The target was thiopurine S-methyltransferase.

Target sequence: MNKDFWSLRYQKGNTGWDIGNISTPLKEYIDHLHKKELKILIPGAGNSYEAEYLFEKGFKNIWICDIAKEPIENFKKRLPEFPESQILNRDFFELKDQFDLILEQTFFCALPVNFRENYAKKVFELLKVNGKISGVLFDFPLTPDGPPFGGSKEEYLAYFSPYFKINTFERCYNSINPRQGKELFFNFSKK

Starting binder: MVTLEELKKMSVEEAEAEIAKLTQKEHNKLYRRLAKEGMKFYYLFLLFASKAKRFMREEDREDQ

Backbone model:
């Protein structure tokens, strides 16, 4: 897989956050996944459009996790064929399992800043050898008025680099995001 | 409106139901207050975060 491929896709892709659809960077990343048997976790994602997209692309081993029931019930109504055994109405930080890939979208930045170190440690524990986390993080200053709580590339690297090799960590372009319009796509491998 | 002290005494399911009744303003106000108290009530943070994701996605839709 060519590392520069993702950088070029970002320069031309729409990073706009489309309610009712997956984000463009994650869609493009998923489009280049070839192994349909990858064990994939999407945390904080009870009403997940990423899980729906993966399911429609023929991925069989998709797991979603949310502590809340309401978003899960909305997801089940939208996609009743999705395997119920792979929907985890559980606390993410109490999961004990191992995954090939974790897809992150909006869960990290919806949590308070003091959860961020524990998030990185938990992701490390939940990934198999050579496992990866990939997703989108917000790139705008922290404010006390979250959520979303925001952050910077430098702050995120401080949390993740002790545990992960940084494969891609780049700003998304062409975003029409009403919340300052700045997002970072990332792909990190478990060390 | 439910208070943080009441939420702390509820089960996860009961707390979810009460948080679901909150407006966005009420939700974010309580969530920011809880964040200042430290991390003792971990499940409440996850419930508030889960609902916050819905507000964040809805705001994006309003600009469509």
């Amino acid at each position: 897989m060519n590392k520069d491929f993702w950088s070029l896709r970002y320069q031309k892709g729409n990073t706009g956050w489309d309610i009712g659809n997956i984000s463009t960077p994650l869609k493009e990343y998923i489009d280049h996944l070839h192994k349909k048997e990858l064990k994939i976790l999407i945390p904080g994602a009870g009403n997940s459009y990423e899980a729906e997209y993966l399911f429609e692309k023929g991925f069989k081993n998709i797991w979603i996790c949310d502590i809340a029931k309401e978003p899960i019930e909305n997801f089940k109504k939208r996609l009743p064929e999705f395997p119920e055994s792979q929907i985890l109405n559980r606390d993410f930080f109490e999961l004990k399992d191992q995954f090939d890939l974790i897809l992150e979208q909006t869960f990290f930045c919806a949590l308070p800043v003091n959860f961020r170190e524990n998030y990185a440690k938990k992701v490390f524990e939940l990934l198999k050898v050579n496992g990866k986390i990939s997703g989108v993080l917000f790139d705008f200053p922290l404010t006390p008025d979250g959520p979303p709580f925001g952050g910077s590339k430098e702050e995120y690297l401080a949390y993740f680099s002790p545990y992960f090799k940084i494969n891609t960590f780049e700003r998304c372009y062409n975003s029409i995001n009403p919340r300052q319009g700045k997002e970072l796509f990332f792909n990190f491998s478990k060390k | 409106m439910v208070t943080l002290e009441e939420l702390k005494k509820m089960s996860v399911e009961e707390a979810e139901a009460e948080i679901a009744k909150l407006t966005q303003k009420e939700h974010n106000k309580l969530y920011r207050r809880l964040a200042k108290e430290g991390m003792k009530f971990y499940y409440l943070f996850l419930l508030f975060a889960s609902k916050a994701k819905r507000f964040m996605r809805e705001e994006d839709r309003e600009d469509q």

All structures and changes in binding described here were computed, and none was checked by measurement.

The first trial, Y43->K/L46->R, lowered predicted affinity, so the starting design was retained. Binder Y43 had only grazed target I67, whereas L46, in the same fourth helix, had sat against target I67, D91, F93 and F107. The variant could not be placed reliably on the target, leaving its contacts unknown. A charge in that mostly hydrophobic patch was a plausible problem, but the two edits were not separated.

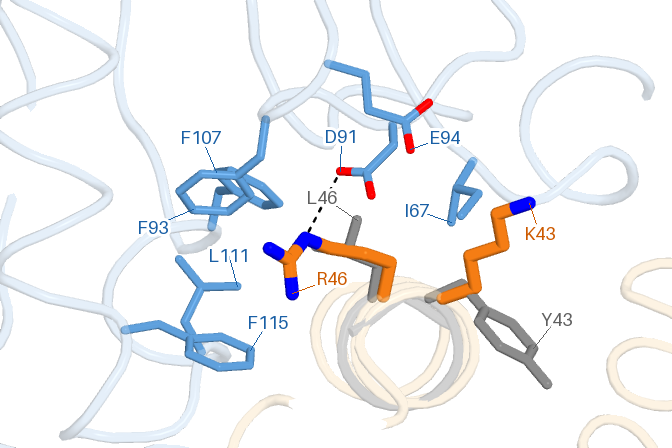
Y43->K/L46->R, with old side chains in gray, new ones in orange, and target residues including I67, D91, F93 and E94 in blue. Each close-up shows one of several predicted models, with close polar atoms joined by dashes; the description keeps to bonds found in a majority of the models.

With R32->N/R57->E, computed binding went up, and both edits were carried forward. In helix 3, binder R32 had rested on target D145 and hydrogen-bonded to the G146 backbone, while N32 only brushed that loop. In helix 4, R57 had leaned on target Y49, and E57 found no steady partner. The binder also shifted, and its M56 left target F138. These lost contacts did not explain the gain.

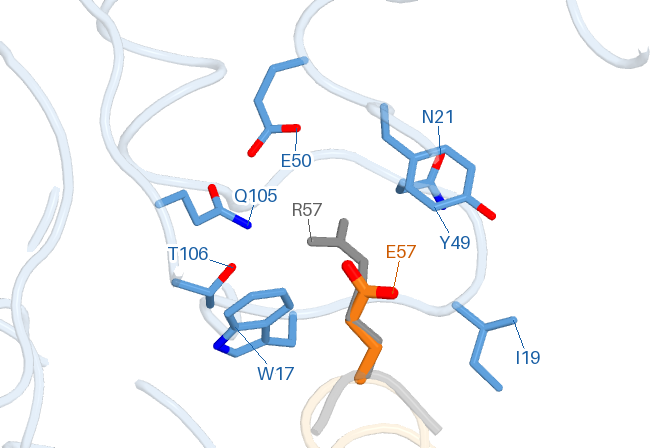
R57->E, shown with target N21, Y49, E50 and their neighbours.

L46->S/R61->E made a poorer predicted binder than the best design so far and was dropped. Serine kept the contact with target I67 and hydrogen-bonded to D91, but lost leucine's packing against F93, and the binder moved. Position 61, further along helix 4, had no stable contact before or after. The likelier cost was therefore the loss of hydrophobic bulk at 46.

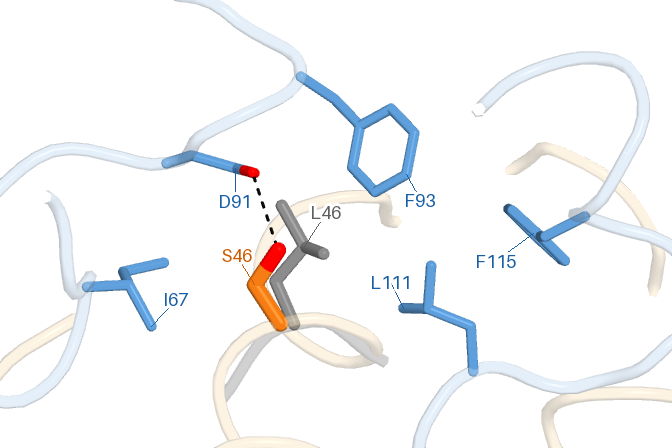
L46->S among target I67, D91, F93, L111 and F115.

Next came E16->D/R54->L, which raised predicted affinity and became the best design so far. In helix 2, the shorter D16 still touched target A68 and bonded to the K69 backbone. It gave up a hydrogen bond to the target E70 backbone, but also escaped that residue's like charge. In helix 4, R54 had scarcely reached target P71, whereas L54 lay against G46, E70 and P71. The binder settled differently, with its A49 meeting target L111 and its K36 and K51 forming salt bridges to target D145 and E70, respectively. Less repulsion and closer packing could both have contributed.

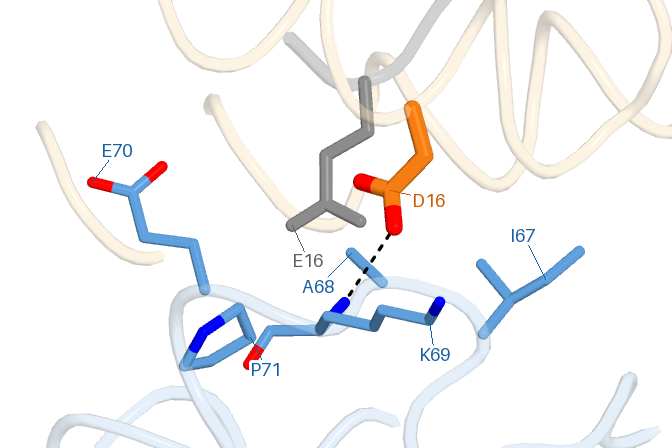
E16->D beside target A68, K69 and E70.

Computed binding fell sharply with L46->R/E59->P, and neither edit was kept. Arginine retained leucine's contacts with target I67, D91 and F93, reached F115 and formed a salt bridge with D91. Binder E59 had lightly touched target R179, and proline made no steady contact. Elsewhere, binder K36 and D60 lost salt bridges to target D145 and R179, and binder K53 lost a hydrogen bond to target T106. Partly burying a charge, disturbing helix 4 with proline, or both may have outweighed the new ion pair.

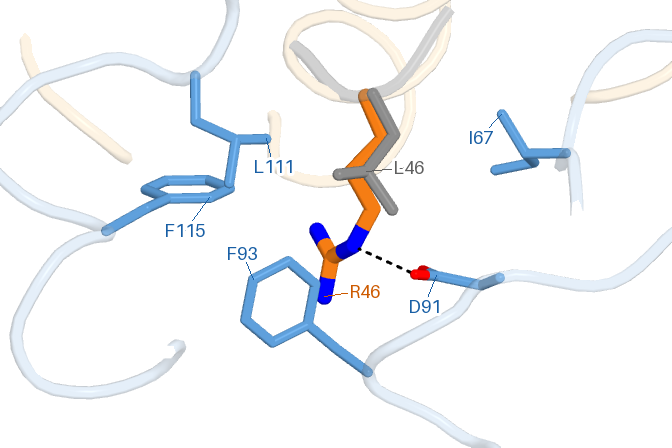
L46->R with target I67, D91, F93, L111 and F115.

The single edit Y42->P gave a better predicted binder and was adopted. Tyrosine had hydrogen-bonded to target D91 and packed against D91 and F115, while proline touched only F115. Binder L46 gained contact with target F107, binder K53 traded its hydrogen bond to target T106 for one to the A45 backbone, and binder K36 lost its salt bridge. Position 42 lay near the start of helix 4, where proline is usually well tolerated, so it may have helped seat the helix.

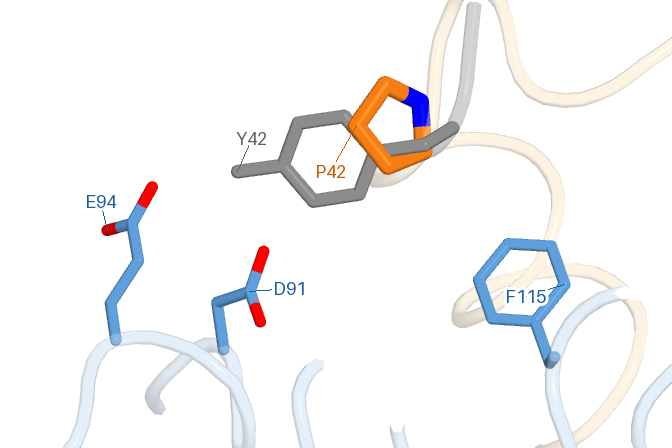
Y42->P near target D91, E94 and F115.

For A49->Y/L54->Y, predicted affinity was much lower, and the pair was discarded. On helix 4, A49 had fitted against target A110 and L111, and L54 against target G46, E70 and P71. No dependable arrangement emerged for the variant. One or both rings were probably too large for these close contacts.

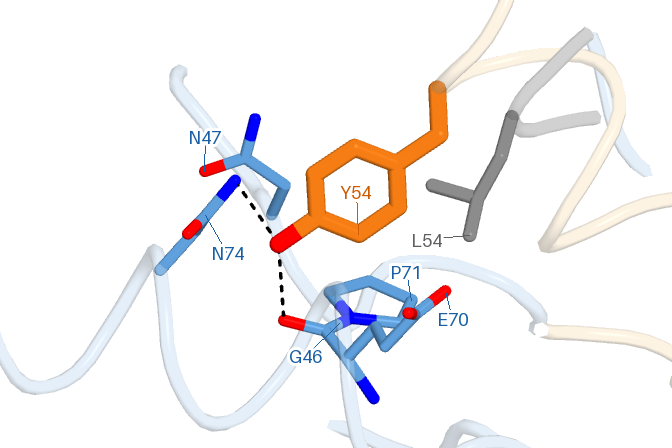
L54->Y with target G46, N47, E70 and P71.

K36->G/M56->E sent computed binding far down and was rejected. Binder M56 had packed against target T106, P147 and P148, but glutamate left that surface for a salt bridge with target R179. Binder K36 had been only marginally in touch with target D145, and glycine had no lasting contact. Losing the methionine's nonpolar packing was a reasonable explanation, although glycine could also have loosened helix 3.

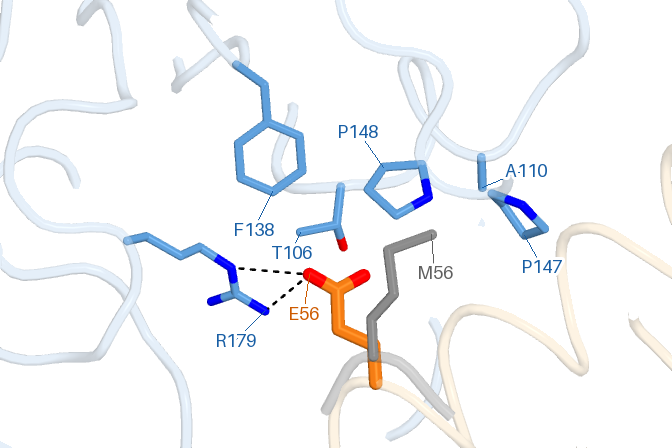
M56->E with target T106, P147, P148 and R179.

The trial of H27->Y/A49->V produced a much poorer predicted binder, leaving the best design so far unchanged. Position 27 in helix 3 just skimmed target P147 with either side chain. Valine at 49 touched target F107 and A110, where alanine had touched A110 and L111. The binder shifted, and its Y31 and N32 lost hydrogen bonds to the target backbone at A110 and G146. Together with the tyrosine trial, this suggested little room at 49, though that position was never edited alone.

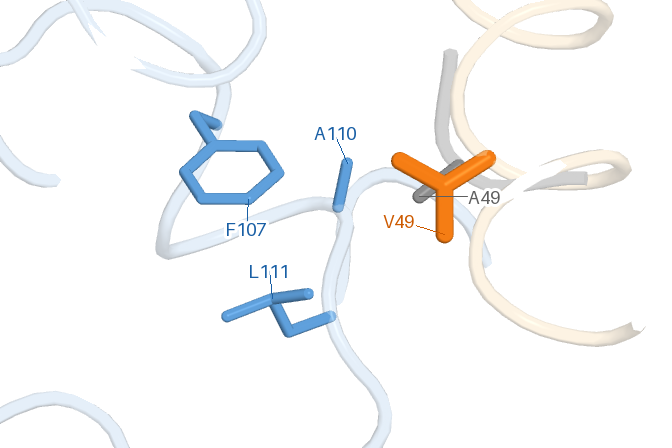
A49->V against target F107, A110 and L111.

Y43->K, this time by itself, increased predicted affinity and was carried forward. Where tyrosine had hardly met target I67, lysine packed against it and formed salt bridges with target D91 and E94. Its hydrocarbon stem and charged tip apparently suited this acidic edge of the hydrophobic patch, even though binder P42 and K53 lost contacts with target F115 and the A45 backbone, respectively. This pointed to L46->R as the likely problem in the first trial.

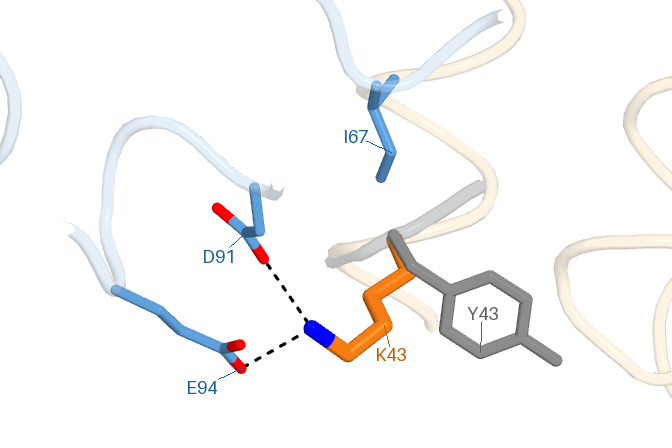
Y43->K alongside target I67, D91 and E94.

After L46->Y/D63->Q, computed binding rose, and both edits stayed. Tyrosine preserved leucine's contacts with target I67, D91 and F93 and extended to L111 and F115. At the end of helix 4, D63 had lacked a steady partner, while Q63 met target P178, as did binder Q64. Binder P42 also regained target F115. Fuller coverage of the hydrophobic patch by an aromatic ring was a plausible cause, but the tail may have shared the credit.

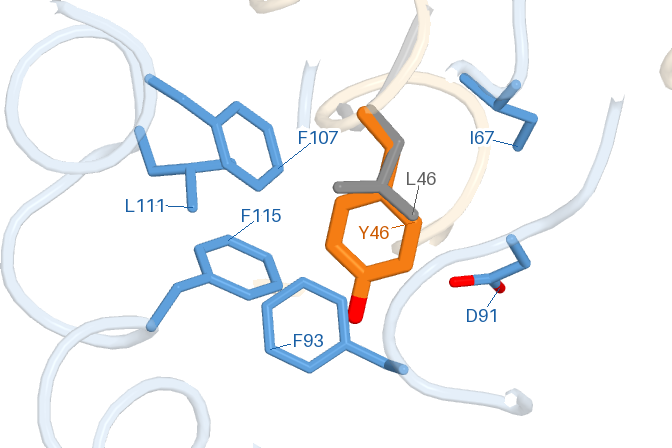
L46->Y surrounded by target I67, D91, F93, L111 and F115.

S50->N/Q64->I cut predicted affinity steeply and was set aside. Binder S50, midway along helix 4, had hydrogen-bonded to target D66, and the terminal Q64 had rested on target P178. The variant's position was too uncertain to assign contacts. Asparagine may have been too long to reproduce serine's bond, though an effect of isoleucine could not be excluded.

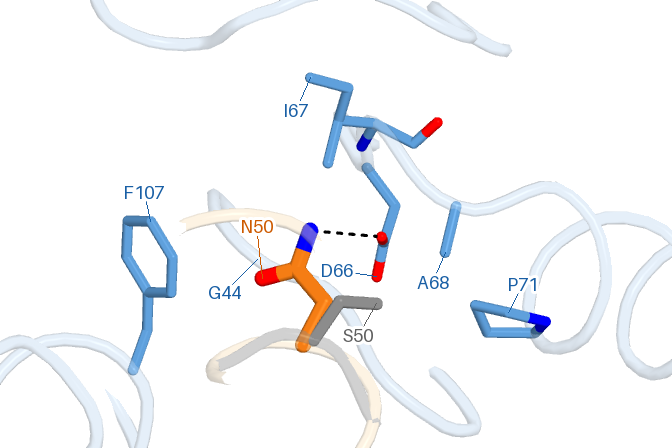
S50->N with target D66 and nearby G44, I67 and F107.

F45->V left computed binding about the same, so F45 remained. Either side chain at this helix 4 position packed against target P112 and F115. Binder A35 gained contact with target P112 as binder H27 lost target P147. The aromatic ring seemed dispensable when a smaller hydrophobic group could reach the same partners.

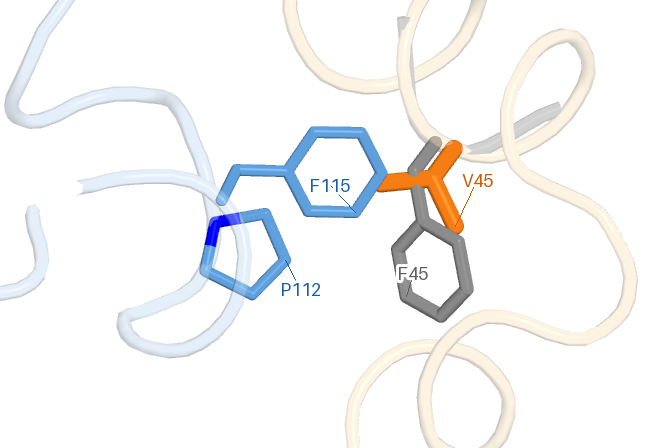
F45->V next to target P112 and F115.

With S50->F/E57->W, the design was a far poorer predicted binder, and the edits were not retained. In the best design so far, S50 bonded to target D66, and E57 had come to pack against and hydrogen-bond with target N47. The aromatic variant yielded no trustworthy complex. Crowding and lost polar bonds were likely causes, consistent with the previous enlargement at 50, but again with a second edit involved.

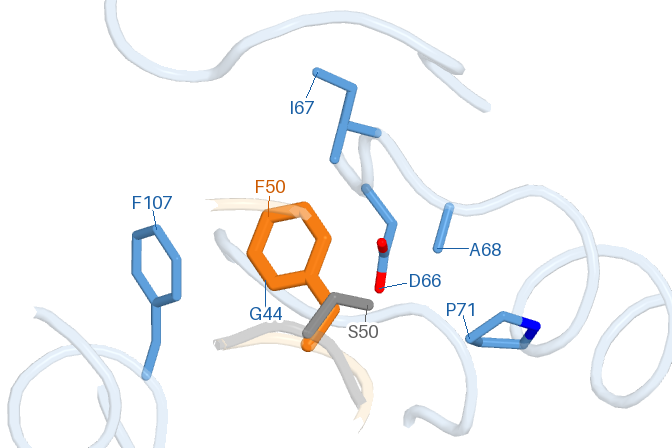
S50->F with target G44, D66, A68, P71 and F107.

The reversal L54->R brought computed binding down by a large margin, so leucine stayed. Arginine still touched target G46 and P71 and replaced packing against E70 with a salt bridge, while binder H27 lost target P147. Binder K51 already paired with target E70, so another positive charge may have added little while being costly to strip of water. This isolated edit supported a role for leucine in the earlier E16->D/R54->L gain.

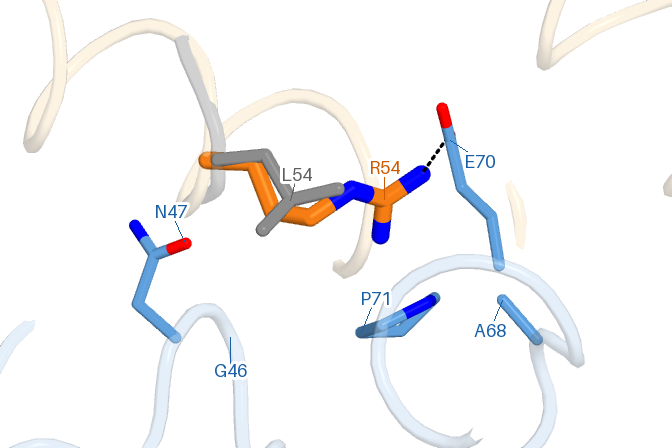
L54->R beside target G46, E70 and P71.

Predicted affinity was lower with K53->M, which was not kept. From helix 4, lysine had hydrogen-bonded to the target backbone at G44, A45 and Q105 while packing against A45, G46 and T106. Methionine packed against target G44, G46, T106 and F107 but formed none of those bonds. The site appeared to need lysine's ammonium group to satisfy its backbone carbonyls.

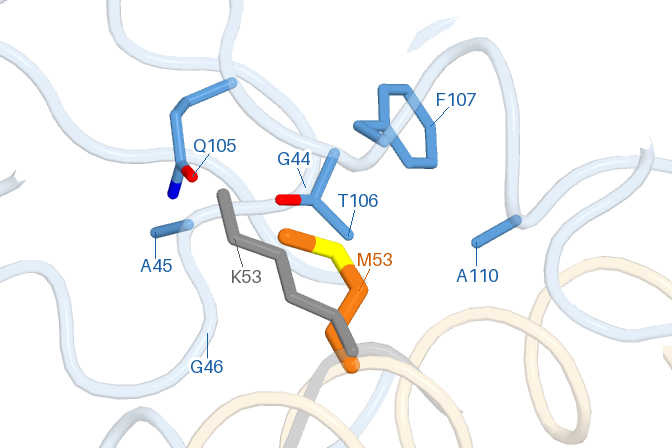
K53->M among target G44, A45, G46, Q105 and T106.

The overall best was the design reached with L46->Y/D63->Q, a far better predicted binder than the start, with a confidently modelled interface. In full, it carried E16->D/R32->N/Y42->P/Y43->K/L46->Y/R54->L/R57->E/D63->Q.

Final binder: MVTLEELKKMSVEEADAEIAKLTQKEHNKLYNRLAKEGMKFPKLFYLFASKAKLFMEEEDREQQ

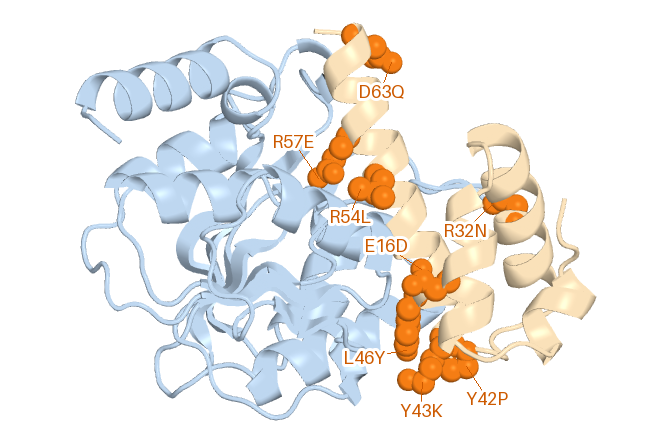
The whole final complex, with the target in pale blue, the binder in pale orange, and side chains that differ from the start as orange spheres.

For this target, the predictions favored an interface carried by binder helix 4, supported by helix 3, where Y31 lay against target P112, P147 and F149. They favored a large, uncharged side chain at binder position 46 for the patch around target I67, F93 and F115, and leucine at 54 against target G46 and P71. Lysine was preferred at 43, beside target D91 and E94, and at 53, among the target's backbone carbonyls. Proline suited 42, and either phenylalanine or valine served at 45. With less certainty, since the evidence came from paired edits, they favored alanine at 49, serine at 50 for target D66, and methionine at 56 against target T106 and P148. They argued against adding bulk at 49 or 50, shrinking 46 to a small polar residue, or exchanging nonpolar packing at 46, 54 or 56 for a charge, even one that formed a salt bridge.